Mutations in a minibinder against a DUF3786 protein

The starting design was a 70-residue minibinder that lay with its fifth strand paired to a strand of its target, a DUF3786 domain-containing protein from Lachnospiraceae. Nothing here was measured; every structure and outcome is a prediction.

Target sequence: MEKQGQSVGRKKFFQNIGDYFNGKTEELSFACEALHGKRLEKGDVAYKLNLFSFLSIILRFWEADEDFPPTMQILVDKNVVDYMHYETLMFAITHMFDRIKKICADVIN

Starting binder: GIIKRIKVNGKIVDVYPDGEFKLFKIYDEDGGPDDVDIVAYVKDNIAIIFADEDKVDDNIRRIIYEALNQ

This is the structural model for those sequences.
């Protein structure tokens, strides 16, 4: 069991990402298009996005339904760990979500 | 050691710890050729999945949810 001196409730990555986009699939799709994503078919929103010039990821989002809470998936080629530390990847994905949220917020306002 | 074993849509899923991640071993009860291993970081309602796209089937949303929730 991990025991750490940091405060209880502190989260490292991806706080509330699924909840944030529930009810915002049009805005999420717009943001992915603004980031030059390629639309895919699986999910309420699905895109292939370039995280770096050398690395694309697949984003799939489903709104909450009877069976599931809202769900965000990021699919990354398994070979990524051959050349990138996992924390670097997590920060890059976090930055991508920050960009997406900013674009979504601009659409709403 | 194994964290959990579940059955989802005719597949068995064994879940193992893997550092900050979890390893999901997905297979038929009778040992068919469709065994799939995936590694994922799962937190709240998001999963970062390390796998080839063709190895992630339509059931993955349910598999991860059932394995790590409730």
């Amino acid at each position: 069991m991990e025991k750490q001196g940091q405060s209880v409730g502190r989260k490292k990555f991806f706080q509330n990402i699924g909840d944030y986009f529930n009810g915002k699939t049009e805005e999420l799709s717009f943001a992915c298009e603004a980031l030059h994503g390629k639309r895919l078919e699986k999910g309420d929103v699905a895109y292939k996005l370039n995280l770096f010039s050398f690395l694309s990821i697949i984003l799939r989002f489903w709104e909450a339904d009877e069976d599931f809470p809202p769900t965000m998936q990021i699919l990354v080629d398994k070979n990524v760990v051959d050349y990138m530390h996992y924390e670097t990847l997590m920060f890059a994905i976090t930055h991508m979500f920050d960009r997406i949220k900013k674009i979504c917020a601009d659409v709403i306002n | 050691g194994i964290i959990k074993r579940i059955k989802v849509n005719g597949k068995i899923v064994d879940v193992y710890p893997d550092g900050e991640f979890k390893l999901f071993k997905i297979y038929d009860e009778d040992g068919g050729p469709d065994d799939v291993d995936i590694v994922a970081y799962v937190k709240d309602n998001i999963a970062i999945i390390f796998a080839d796209e063709d190895k992630v089937d339509d059931n993955i949303r349910r598999i991860i949810y059932e394995a790590l929730n409730q």

Backbone hydrogen bonds joined binder N45, A47, I49 and A51 to target M72, I74 and V76. Between them, binder I46, I48 and F50 reached into a hydrophobic surface that included target F14, M90 and I93. The binder's helix rested against target F68 and P69. This design was the first baseline, the best so far, from which each trial was made and against which it was judged.

The first trial, I48Y, changed a central residue of the pairing strand that touched target F14, I74, M90 and I93. The variant was predicted to bind far less tightly than the baseline and was dropped. It could not be placed reliably on the target. A larger ring with a polar tip probably fitted this hydrophobic site poorly.

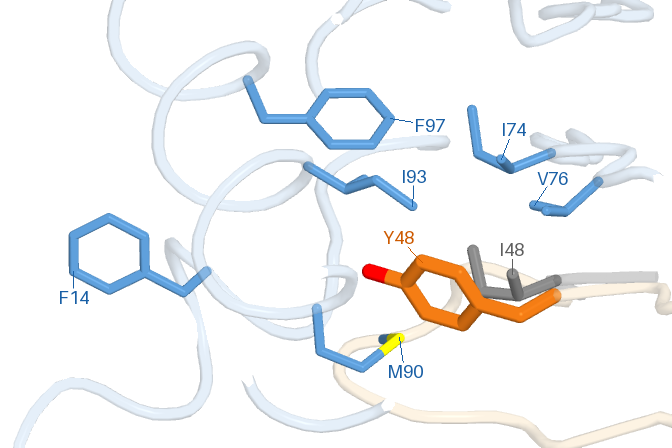
I48Y beside target F14, I74, M90 and I93, with the old side chain gray, the new one orange and target residues blue. Dashes in these pictures mark polar contacts in a single prediction; the text counts only contacts that most of the models share.

The second trial combined Y41I, I49L, A51Y and V56Y. Y41, in the fourth strand, lay against target F13, F14 and M90. I49 touched target Q73 and L75, A51 paired with target V76, and the loop residue V56 also met target L75. The computed binding outlook was strongly negative. The binder shifted: I41 met target Y86, L49 and Y56 lost target L75, and Y51 touched it instead. Disturbed packing around that leucine may have contributed, but no mutation could be singled out.

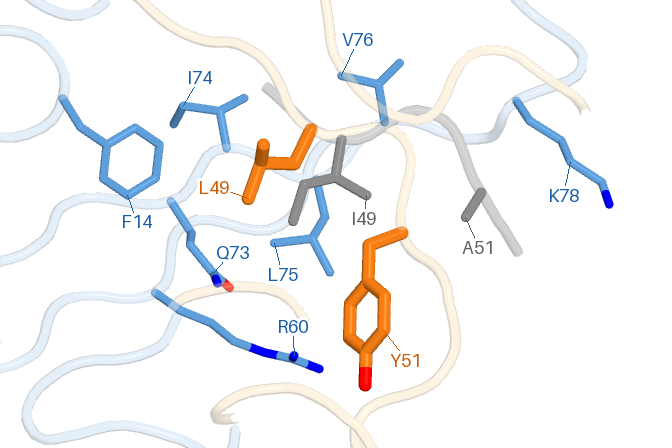
I49L and A51Y near target Q73, I74, L75 and V76.

The third trial brought together F21V, I48Y, I49Y and E53L. F21, in the third strand, touched target Y86 and M90, while I48 and I49 sat as before. The loop residue E53 touched target I58 and L75 and formed a salt bridge with target R60. Computed against the baseline, the outcome was negative for binding. L53 lost the salt bridge and target L75. Y48 was accommodated this time, though without touching target F14, so the effect of tyrosine there seemed to depend on the accompanying mutations.

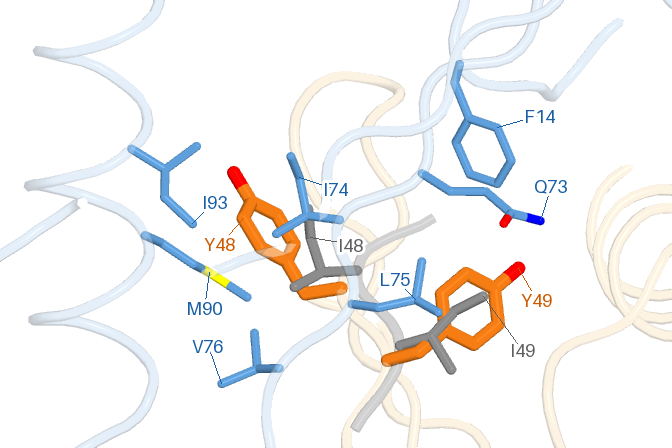
I49Y and I48Y with target F14, Q73, L75, M90 and I93.

The fourth trial, P17N, altered a second-strand residue with no lasting target contact. The prediction put it ahead, and it became the baseline. N17 did not engage the target either, but nearby contacts changed. Binder E20 reached target K12 and F13, binder F21 exchanged target Y86 and M90 for F13 and F14, and binder Y41 left target F14. Removing proline's backbone constraint may have let this part of the sheet settle differently.

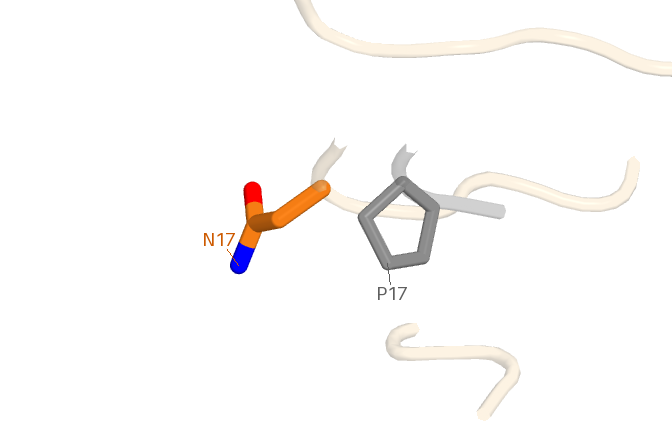
P17N, with the old binder laid onto the new pose and no target residue close enough to draw.

The fifth trial, A47S, added a hydroxyl to a residue whose backbone paired with target M72 and I74. The variant was expected to bind about as well as the baseline and was not kept. Serine preserved the pairing, which presumably mattered more than the side chain.

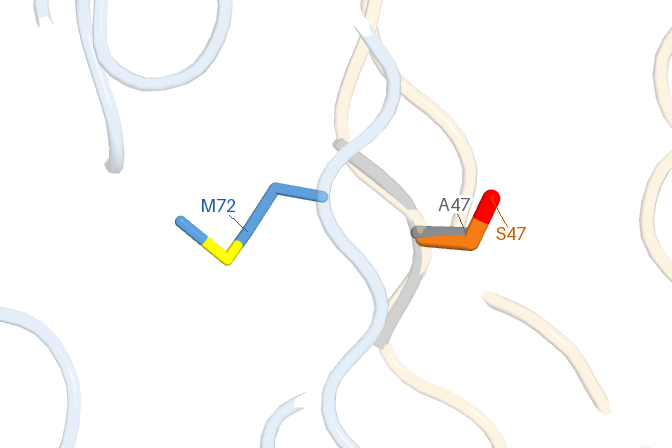
A47S beside target M72.

The sixth trial, A47V, put a branched side chain at the same backbone-paired position. The predicted binding outlook was neutral. The hydrogen bonds held, although binder I46 lost target M72 and binder F50 lost target M90. The position appeared to accept modest side chains without profiting from them.

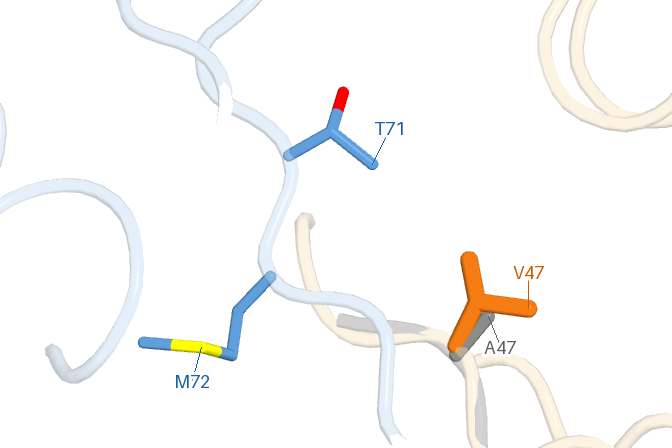
A47V beside target T71 and M72.

The seventh trial, G32D, placed a charge at a loop position that made no regular target contact. Against the baseline, computed binding was flat. D32 stayed out of the interface. The salt bridge from binder D58 to target K42 disappeared, suggesting that it contributed little.

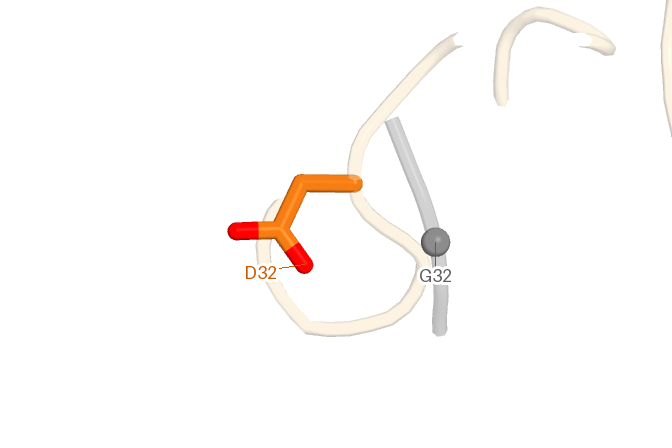
G32D, with no target residue near enough to be shown.

The eighth trial combined E20G, Y41F, I48D and R62K. The loop residue E20 touched target K12 and F13, Y41 now met target Y86 and M90, I48 occupied its hydrophobic site, and the helix residue R62 leaned on target F68. If tested, the variant would be expected to finish far behind the baseline. No dependable binding arrangement emerged. Burying aspartate among nonpolar side chains is costly, making I48D a plausible cause, though it was not tried alone.

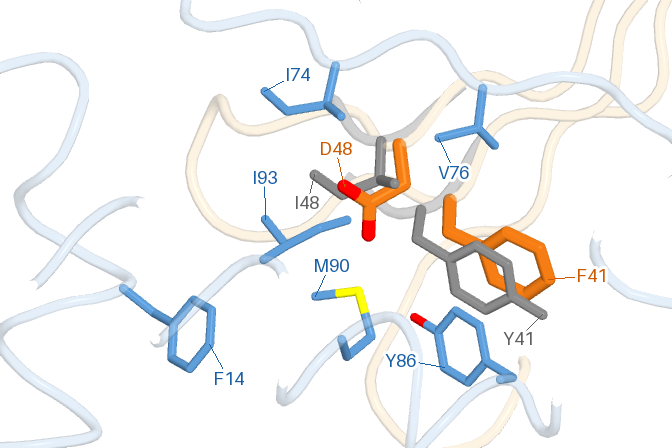
I48D and Y41F with target F14, I74, Y86, M90 and I93.

The ninth trial, R61I, replaced a helix arginine that lay against target W62, F68 and T71. It also formed a salt bridge with target D65 and hydrogen bonds to target T71 and the backbone of E63 and P69. The variant was predicted to bind far less tightly than the baseline. I61 held no persistent contact, and binder E20 and I46 lost target F13 and I17, respectively. Isoleucine probably lacked both the reach and the polar groups this site called for.

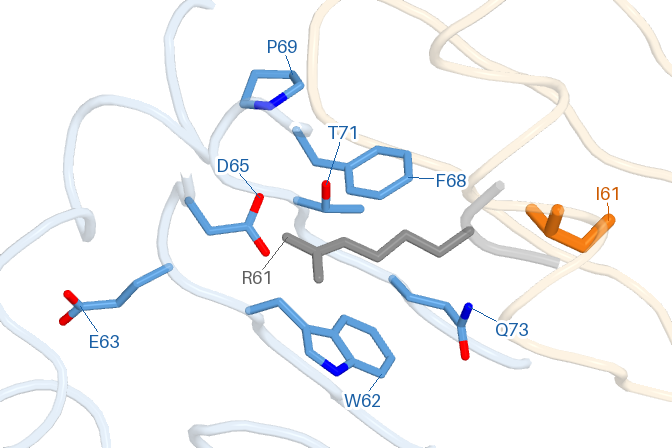
R61I among target W62, E63, D65, F68 and T71.

The tenth trial made F21Y, Y41L, D52G and D58L. F21 touched target F13 and F14, and Y41 touched target Y86 and M90. In the loop after the pairing strand, D52 sat against target K78 and near the like charge of target D77, while D58 paired with target K42. The modelled binding outlook was negative. Y21 lost target F14, L41 lost target M90, G52 only grazed target K78, and L58 came away from the target. Thinner hydrophobic packing may have outweighed any relief of charge repulsion, but the effects were not separable.

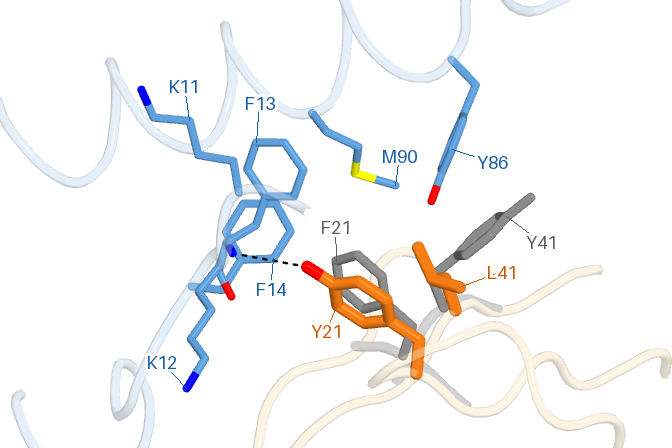
F21Y and Y41L with target F13, F14, Y86 and M90.

The eleventh trial, R61Y, returned to the arginine that reached target W62, D65, F68 and T71. Computed against the baseline, the outcome was negative for binding. Tyrosine still touched target F68 and T71 but lost target W62 and the polar contacts. Its ring apparently replaced part of arginine's packing, which would explain a smaller penalty than isoleucine's.

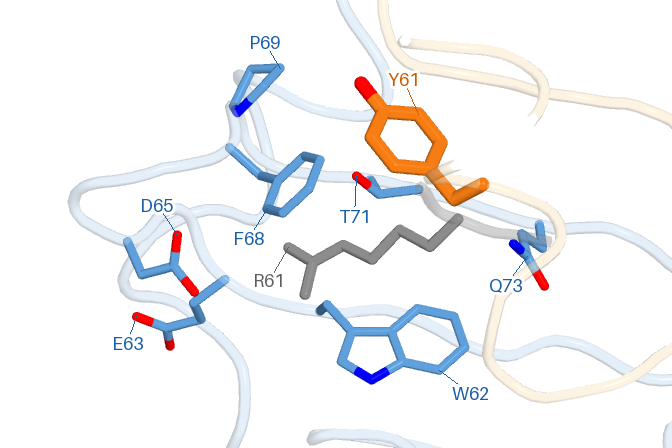
R61Y among target W62, D65, F68, P69 and T71.

The twelfth trial, E20K, reversed the charge of the loop residue that touched target K12 and F13 and hydrogen-bonded to the latter's backbone. In a test, it would be expected to come out level with the baseline, and it was not kept. K20 gave up those contacts, and binder F50 lost target M90. The glutamate's contacts thus seemed dispensable, and unlikely by themselves to explain the gain from P17N.

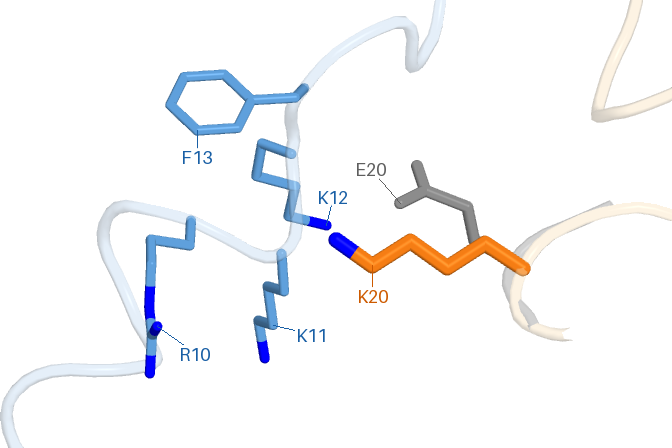
E20K near target R10, K11, K12 and F13.

The thirteenth trial combined I12V, F24L, V36P and A47S. I12 and F24, in the second and third strands, had no sustained target contact. The loop residue V36 brushed target K78, and A47 paired with target M72 and I74. The variant was predicted to bind more tightly and became the baseline, with all four mutations carried forward. P36 made a backbone hydrogen bond to target K78, and binder D35 gained a salt bridge to the same lysine. Binder D52 lost its packing there, and binder R61 its hydrogen bond to target T71. V12 and L24 remained outside the interface, while S47 kept the pairing. Proline may have steadied the loop beside the lysine, but only A47S had been tried alone, without evident effect.

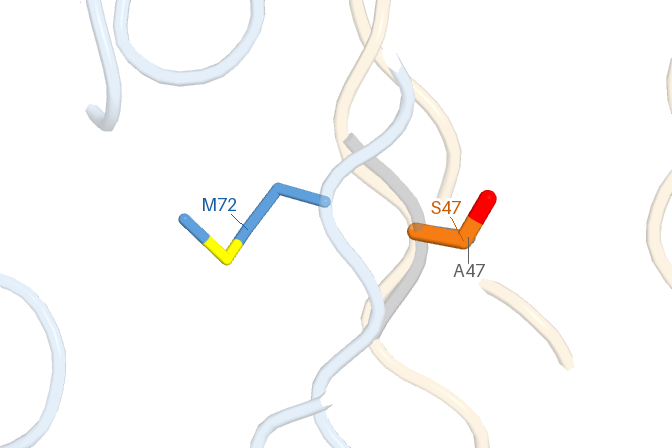
A47S, one of this trial's mutations, beside target M72.

The fourteenth trial, F50Y, added a hydroxyl to the pairing-strand ring that lay against target V76, V80, V81, L89 and M90. The predicted binding outlook was neutral, and phenylalanine stayed. Y50 kept these neighbours except target M90, which binder F21 picked up. Binder I46 lost target F97, and binder N45 its hydrogen bond to target D19. Retaining the aromatic ring was probably enough.

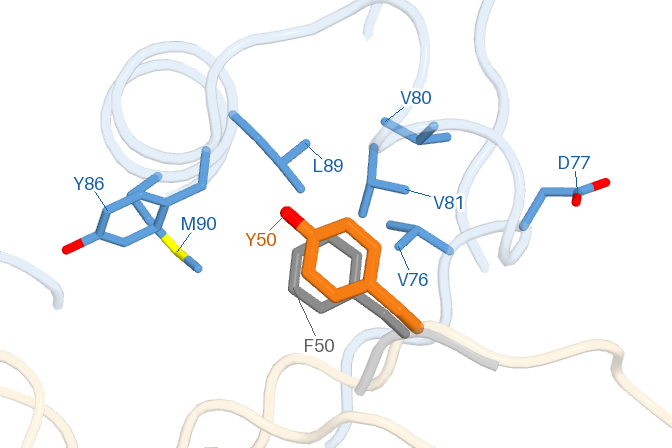
F50Y among target V76, V80, V81, L89 and M90.

The fifteenth trial made P36V, I46G, S47N and I49L. P36 bonded to target K78, and I46 touched target F14, I17, M72 and F97. S47 and I49 both paired with the target strand, with I49 also resting on target Q73 and L75. Against the baseline, the computed outcome was strongly negative for binding. The variant had no credible placement on the target. Glycine removes a hydrophobic side chain and tends to destabilize strands, so I46G was a likely but unproven contributor.

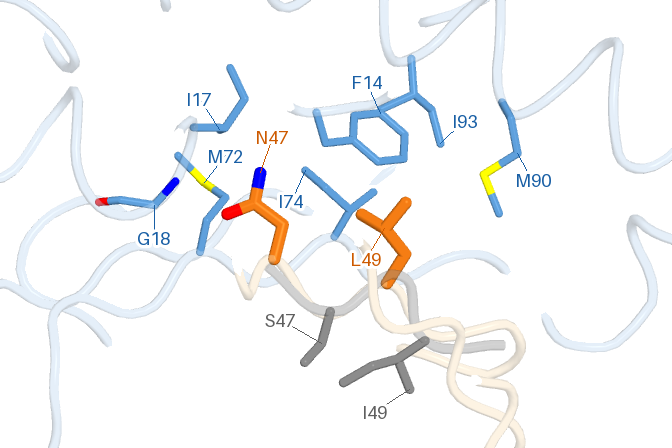
I49L and S47N near target F14, I17, M72 and I74, with the variant laid onto the earlier design's pose.

The sixteenth trial, N45K, changed the loop residue leading into the pairing strand, which hydrogen-bonded to target D19, touched target P69 and P70, and paired with target M72. If tested, it should come out about level with the baseline, according to the prediction, and it was not adopted. Lysine kept the packing and backbone pairing and formed a salt bridge with target D19, apparently an even exchange.

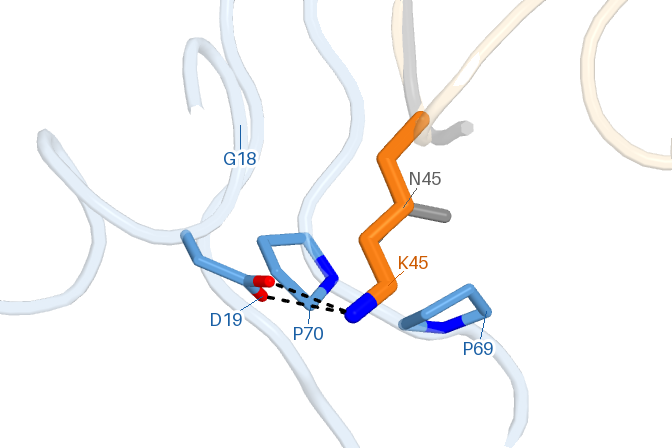
N45K beside target G18, D19, P69 and P70.

The best design overall came from the thirteenth trial. It carried I12V, P17N, F24L, V36P and A47S, had a confidently modelled interface, and was predicted to bind far better than the start.

Final binder: GIIKRIKVNGKVVDVYNDGEFKLLKIYDEDGGPDDPDIVAYVKDNISIIFADEDKVDDNIRRIIYEALNQ

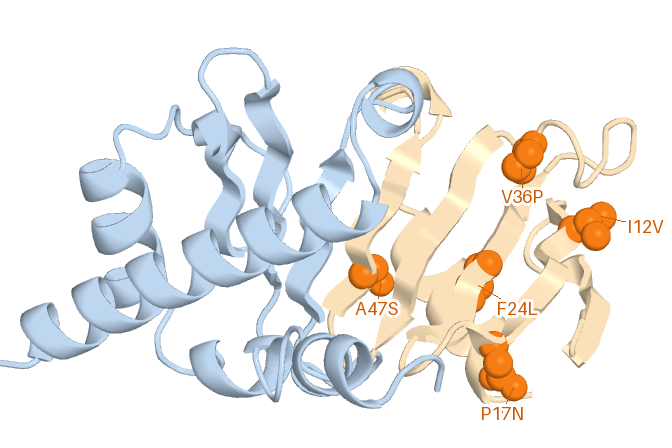
The whole final complex, with the target pale blue, the binder pale orange and side chains that differ from the start as orange spheres.

For this target, the predictions favored a binder strand paired with target M72, I74 and V76 and anchored by hydrophobic side chains: isoleucine at binder positions 46 and 48, and phenylalanine or tyrosine at 50. They favored arginine at binder position 61, perhaps largely for its reach to target W62, F68 and T71, since the final model kept that packing without the polar contacts. Asparagine was preferred to proline at binder position 17, and a loop presenting D35 and P36 to target K78 belonged to a favored combination. Binder position 47 accepted alanine, serine or valine, 45 accepted asparagine or lysine, and 20 and 32 tolerated changes of charge. The predictions argued against tyrosine at binder position 48 and isoleucine or tyrosine at 61. With less certainty, because the mutations came in groups, they also argued against a charge at 48, glycine at 46, and disturbing the packing of binder Y41 and I49.